Biochemist: How does a binder grip a largely helical surface where greasy side chains lie among charged and polar ones? That is the problem posed by the AraC/XylS-type helix-turn-helix domain of YdeC, an uncharacterized transcriptional regulator from Bacillus subtilis.

The target sequence is: KQMLNWIHLHYVEKITLEDIAKAGQLSRSECCRYFKRMLNKTPLRYVMDYRIQKSLLLLQHPESNVTEVSYQVGFNSTSYFISKFQQAMNMTPLSYKKM

The starting minibinder, 85 residues long, is: SPEEARFLRSRRRFFKRRGYTREERRAFMVRLSDVFFGDDPAAEEAVAGRPPDEAEAILRLARRLKSQSSSEGLRLFGLAVREAQ

Modelled complex:
Amino acid sequence: KQMLNWIHLHYVEKITLEDIAKAGQLSRSECCRYFKRMLNKTPLRYVMDYRIQKSLLLLQHPESNVTEVSYQVGFNSTSYFISKFQQAMNMTPLSYKKM
Amino acid sequence: SPEEARFLRSRRRFFKRRGYTREERRAFMVRLSDVFFGDDPAAEEAVAGRPPDEAEAILRLARRLKSQSSSEGLRLFGLAVREAQ
Repeated sequence: KQMLNWIHLHYVEKITLEDIAKAGQLSRSECCRYFKRMLNKTPLRYVMDYRIQKSLLLLQHPESNVTEVSYQVGFNSTSYFISKFQQAMNMTPLSYKKM
Repeated sequence: SPEEARFLRSRRRFFKRRGYTREERRAFMVRLSDVFFGDDPAAEEAVAGRPPDEAEAILRLARRLKSQSSSEGLRLFGLAVREAQ
């Protein structure tokens, strides 16, 4: 729907729940219910998961590094990116890149 | 896991059978990523425009990834990305 397409186009930028809801012409509460019903996750968790997914592809680039990739996928802090990546992948981004 | 092994083997066989270059394998993984993550009509439309055997492979693999829990699907996708290099 419009909310997912909007996220896919803007995930690198700072995103609030209000931004996502506005893209779907819904209130914040309606947006959260939609994401829980359709995707079984919160809207901001979806954004986080999408950013991690995109990082997996970028980490394969020969000239990439973990700090640059964290920025490229929309994190404001490399340490926060590493923490979230570890939660999703059960390894650090550096370990993943060196596999 | 047996499911992990089947997923990776199926994708590896497809690349070998078609003689995909490294860049073609990377492009395949990007298309799979776009279909796997959510209900993105633009991603599915783009895949429908690919050769039928590639389109079928992408949609089948995306269904396998979606059948896992969210974290398991993402981890399996990441392992597949590494193997495709």

Structural biologist: It has to cover the greasy patches while giving partners to the polar groups it takes from water. All structures and binding effects here are computed predictions, with no experimental measurement behind them.

Biochemist: What does S33L do in the binder's helix 2?

Structural biologist: It is strongly disfavored by the calculation. Ser33 hydrogen-bonds to the target's Gln53 through both backbone and side chain, while the mutant cannot be placed reliably. Losing the hydroxyl or adding bulk may be responsible.

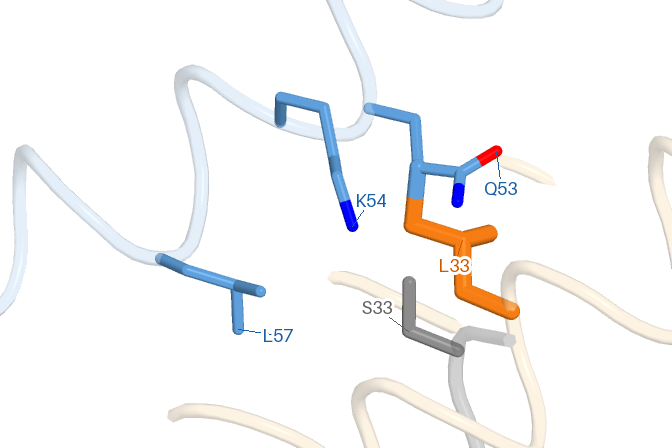
S33L beside target Gln53, Lys54 and Leu57, with the old side chain gray, the new one orange and target residues blue. These views use one predicted model apiece and draw its polar contacts as dashes; the discussion ignores those that don't recur across predictions.

Biochemist: And R82K, in helix 5?

Structural biologist: The calculation favors it, making this mutant the current lead. Like arginine, lysine hydrogen-bonds to target Gln60 and the backbone of Tyr96 and Lys97. It gives up a bond to the Met99 backbone but adds packing against Lys97, so its slimmer tip may fit this end of the target better.

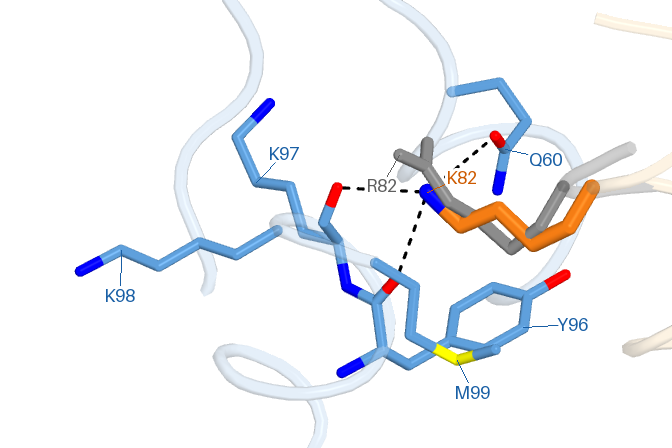
R82K with target Gln60, Tyr96, Lys97 and Met99.

Biochemist: What about G78D, a turn earlier?

Structural biologist: Heavily disfavored. The backbone of Gly78 hydrogen-bonds to target Tyr96, and with aspartate no dependable arrangement emerges. Such a close approach probably leaves little room for a charged side chain.

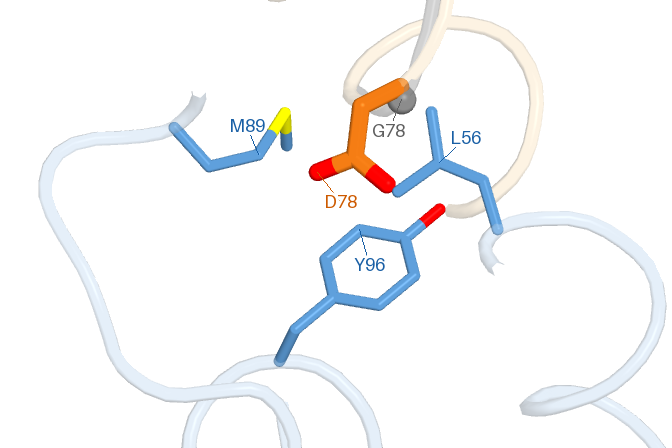
G78D overlaid on the earlier pose, near target Leu56, Met89 and Tyr96.

Biochemist: How does the loop substitution D39I fare?

Structural biologist: The calculation is indifferent, so aspartate stays. Asp39 only grazes target Lys1, whereas isoleucine rests against Leu4. Meanwhile binder Leu74 loses contact with target Asp49, perhaps offsetting that hydrophobic gain.

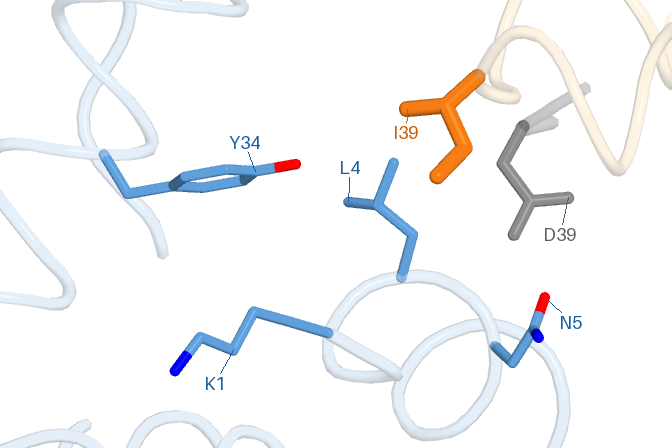
D39I with target Lys1, Leu4, Asn5 and Tyr34.

Biochemist: And S71D, in helix 5?

Structural biologist: This one is favored and joins the current lead. Aspartate keeps serine's contact with target Ala88 and adds a salt bridge to Arg45. That attraction apparently outweighs the like charge of the target's nearby Asp49.

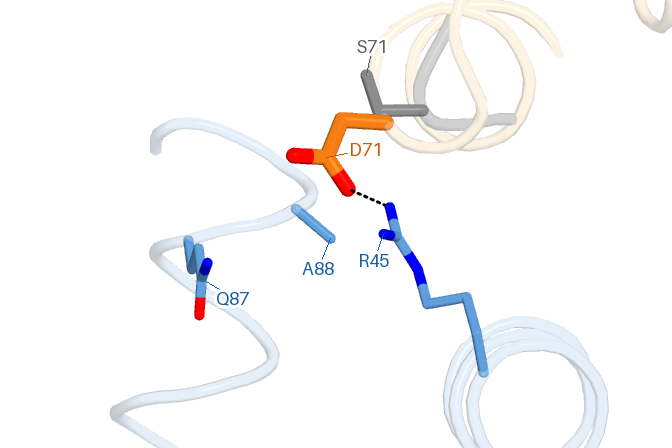
S71D with target Arg45, Gln87 and Ala88.

Biochemist: What comes of A42Q, in helix 3?

Structural biologist: It comes out about level and is not kept. Alanine has no consistent partner, while glutamine reaches target Leu4 and hydrogen-bonds to Asn5. These added contacts bring no evident advantage.

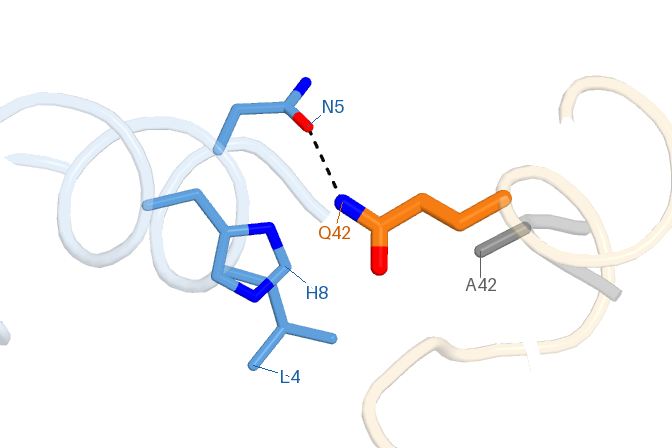
A42Q with target Leu4, Asn5 and His8.

Biochemist: Suppose L74G and F77H come together in helix 5?

Structural biologist: The pair is strongly disfavored by the calculation. Leu74 lies against target Asp49, Ile52 and Gln53, and Phe77 against target Gln53, Leu56 and Leu57. The mutant has no trustworthy placement. Glycine removes a side chain and can loosen a helix, and histidine is more polar than phenylalanine, so either could undermine this hydrophobic patch.

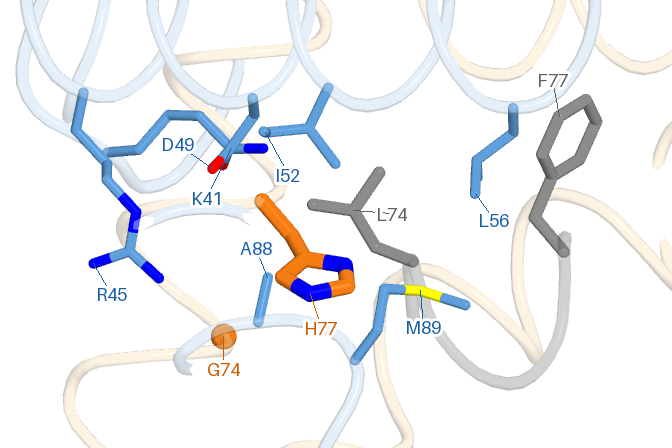
L74G and F77H overlaid on the earlier pose, near target Asp49, Ile52 and Leu56.

Biochemist: And D71Y with V81R, on that same helix?

Structural biologist: Also disfavored by a wide margin. Tyrosine cannot make Asp71's salt bridge to target Arg45, and arginine puts a long, charged chain where Val81 meets target Leu57 and Gln60. The modelled complex is too uncertain to interpret, and neither substitution can be singled out.

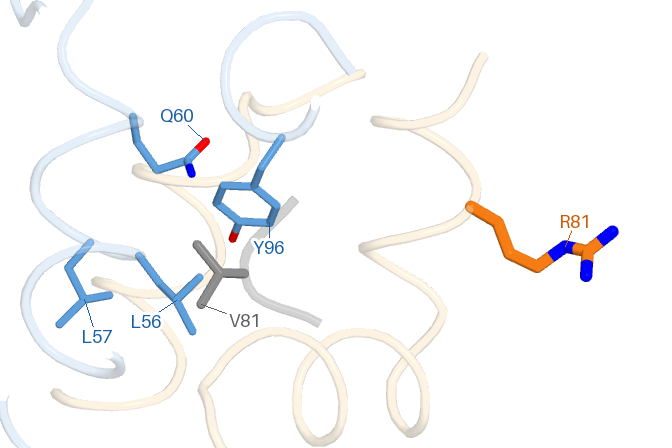
V81R overlaid on the earlier pose, near target Leu56, Leu57, Gln60 and Tyr96.

Biochemist: What happens with S70Y, also in helix 5?

Structural biologist: The calculation sharply disfavors it. Serine's hydrogen bond to target Asp49 gives way to simple packing. Some contacts appear elsewhere, but binder Asp71 leaves target Ala88 and binder Leu74 leaves target Asp49, suggesting that the ring displaces its neighbors.

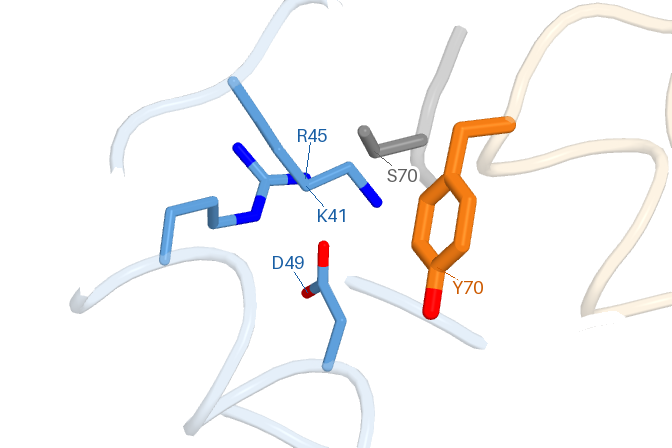
S70Y with target Lys41, Arg45 and Asp49.

Biochemist: How about reversing a charge along that helix, with R75E?

Structural biologist: That is disfavored. Arg75 stretches across target Ala88, Met89 and Asn90, while glutamate holds only Met89. Binder Lys82 also stops packing against target Lys97. Either reach or charge could matter.

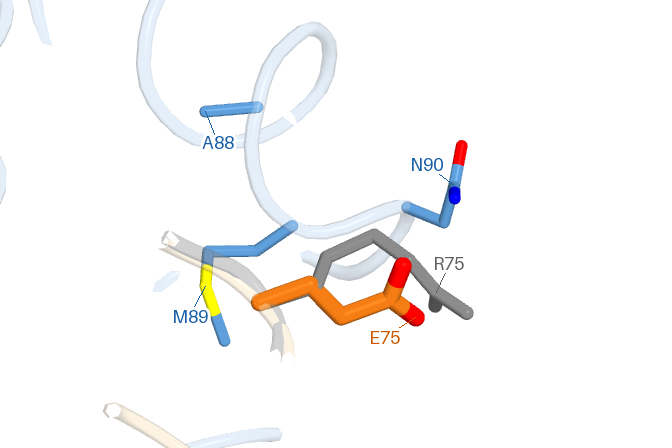
R75E with target Ala88, Met89 and Asn90.

Biochemist: And a neutral residue there, R75N?

Structural biologist: Disfavored as well. Asparagine merely brushes target Ala88 and Met89, although binder Leu74 picks up Ala88. Introducing a negative charge therefore seems not to be the whole problem, since both replacements lack arginine's length and positive tip.

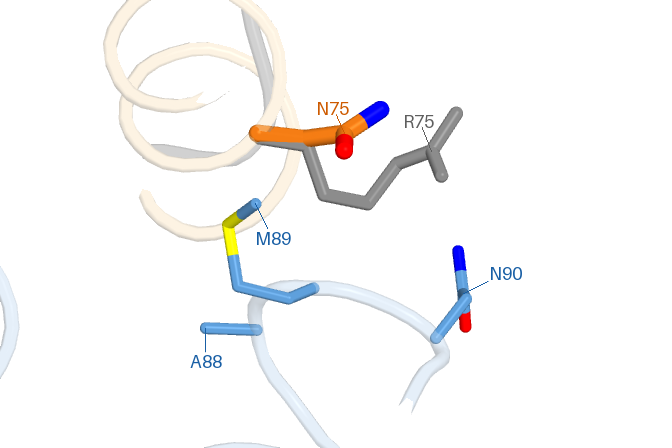
R75N with target Ala88, Met89 and Asn90.

Biochemist: What if A42Q is paired with the loop substitution Q68L?

Structural biologist: Together they are favored by the calculation, and both enter the current lead. Gln42 again meets target Leu4 and Asn5, while binder position 68 has no steady partner before or after. Binder Leu74 and Lys82 lose packing against target Ile52 and Lys97, respectively. Since A42Q alone is neutral, Leu68 seems to contribute, alone or jointly, but the contacts don't show how.

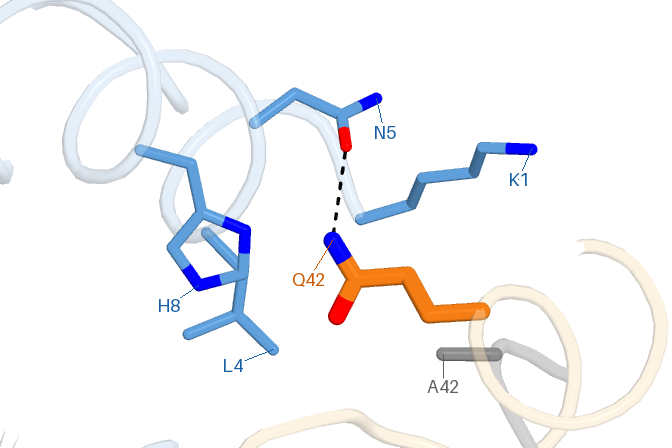
A42Q with target Lys1, Leu4, Asn5 and His8.

Biochemist: Back in helix 2, what does D34Q do?

Structural biologist: It is strongly disfavored. Asp34 lightly touches target Gln53 and Lys54, whereas glutamine skims Leu57 and the binder shifts. Its Arg26 and Val30 reach target Met99 and Gln60, but its Ser33 loses a bond to target Gln53, and its Phe37 leaves target Tyr46. The negative charge near Lys54 may help position the helix.

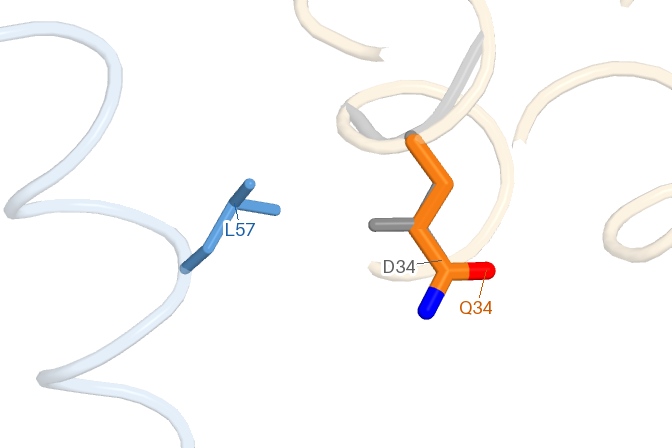
D34Q near target Leu57, with the old binder overlaid on the new pose.

Biochemist: And Q85T, at the binder's tail?

Structural biologist: The calculation disfavors it. Both residues sit against target Gln60, but binder Phe77 loses target Leu57. The shorter, branched threonine may subtly change how helix 5 lies.

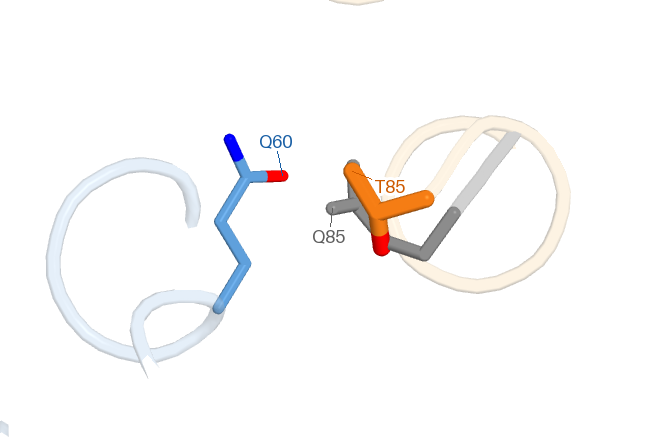
Q85T with target Gln60.

Biochemist: What about D39A, in the loop after helix 2?

Structural biologist: This mutant is disfavored. In the current lead, Asp39 contacts target Leu4 and hydrogen-bonds to Tyr34, while alanine scarcely reaches Leu4. New polar links from binder Asp34 and Ser70 to target Lys54 and Lys41 apparently don't compensate. Isoleucine's neutral result in an earlier design suggests that size may count too.

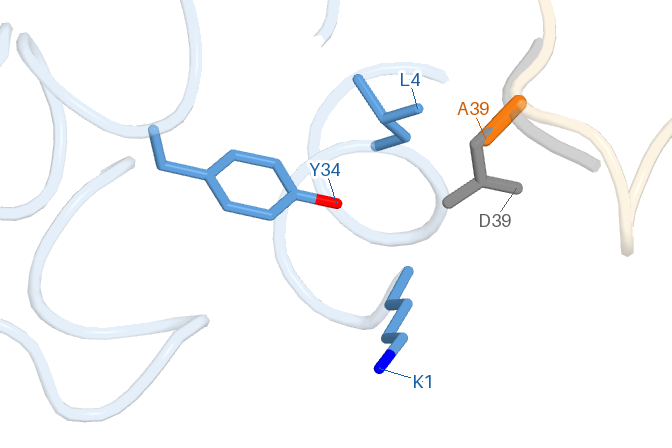
D39A with target Lys1, Leu4 and Tyr34.

Biochemist: How does F36W fare, in helix 2?

Structural biologist: It is favored and becomes the current lead. Phenylalanine makes no lasting target contact, and tryptophan only grazes target Gln53. Binder Ser70 gains a hydrogen bond to target Asp49, and binder Leu74 regains target Ile52. However, binder Ser33 loses its bond to Gln53, and binder Phe77 leaves target Gln53 and Leu56. This mixed exchange offers no clear explanation.

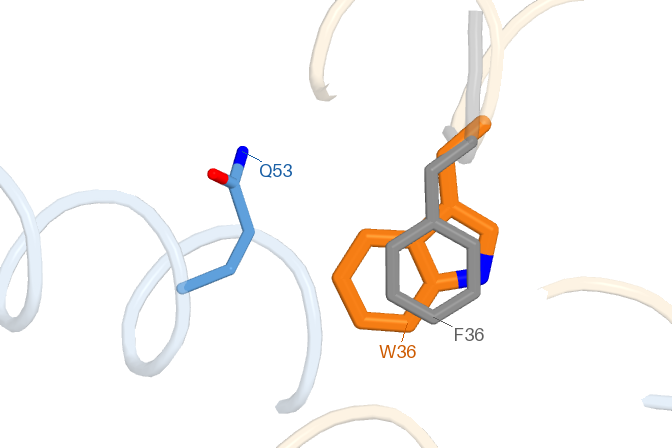
F36W with target Gln53.

Biochemist: And next door, F37D?

Structural biologist: It is disfavored by the calculation. Phe37 nestles among target Tyr46, Asp49, Tyr50 and Gln53. Aspartate keeps the backbone bond to Tyr46 and the Tyr50 contact, adding a hydrogen bond to Gln53 and a salt bridge to Lys54. Binder Ser33 and Trp36 also engage Gln53, while binder Asp39 loses target Leu4. Broad aromatic packing seems worth more here than the new polar bonds.

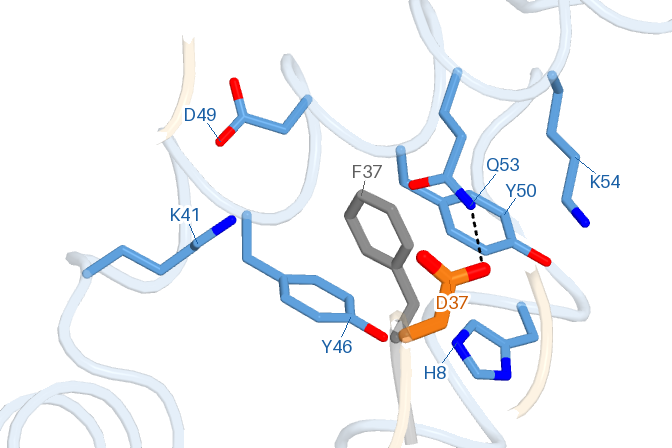
F37D with target Tyr46, Asp49, Tyr50, Gln53 and Lys54.

Biochemist: Which design is best overall?

Structural biologist: The one carrying F36W, A42Q, Q68L, S71D and R82K. It is strongly favored over the start, and its interface is predicted with confidence.

Its sequence is: SPEEARFLRSRRRFFKRRGYTREERRAFMVRLSDVWFGDDPQAEEAVAGRPPDEAEAILRLARRLKSLSSDEGLRLFGLAVKEAQ

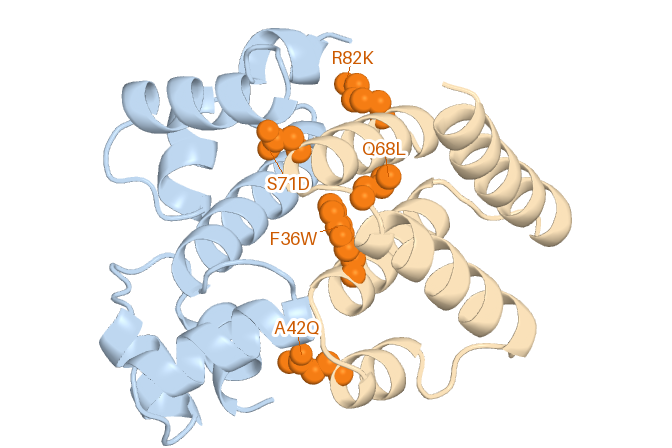
The final complex, with the target pale blue, the binder pale orange and side chains that differ from the start as orange spheres.

Biochemist: So what does this target want from a binder?

Structural biologist: The predictions favor a helix 5 that lays hydrophobic Leu74, Phe77 and Val81 along the target's Ile52 and Leu57, with tiny Gly78 beside target Tyr96. Polar residues flank that patch: a small Ser70 for target Asp49, an acidic Asp71 for target Arg45, a long Arg75 for target Ala88 and Met89, and Lys82 and Gln85 around target Gln60, with the lysine also bonding to the target's terminal backbone.

Elsewhere they favor an aromatic Phe37 against target Tyr46 and Tyr50, and enough side chain at binder position 39 to reach target Leu4. The binder's Trp36 and its pairing of Gln42 with Leu68 are preferred for less obvious reasons. The predictions argue against bulk at binder positions 33, 70 and 78, neutralizing its Asp34, shortening its Arg75 or Gln85, and trading broad hydrophobic packing for extra polar bonds.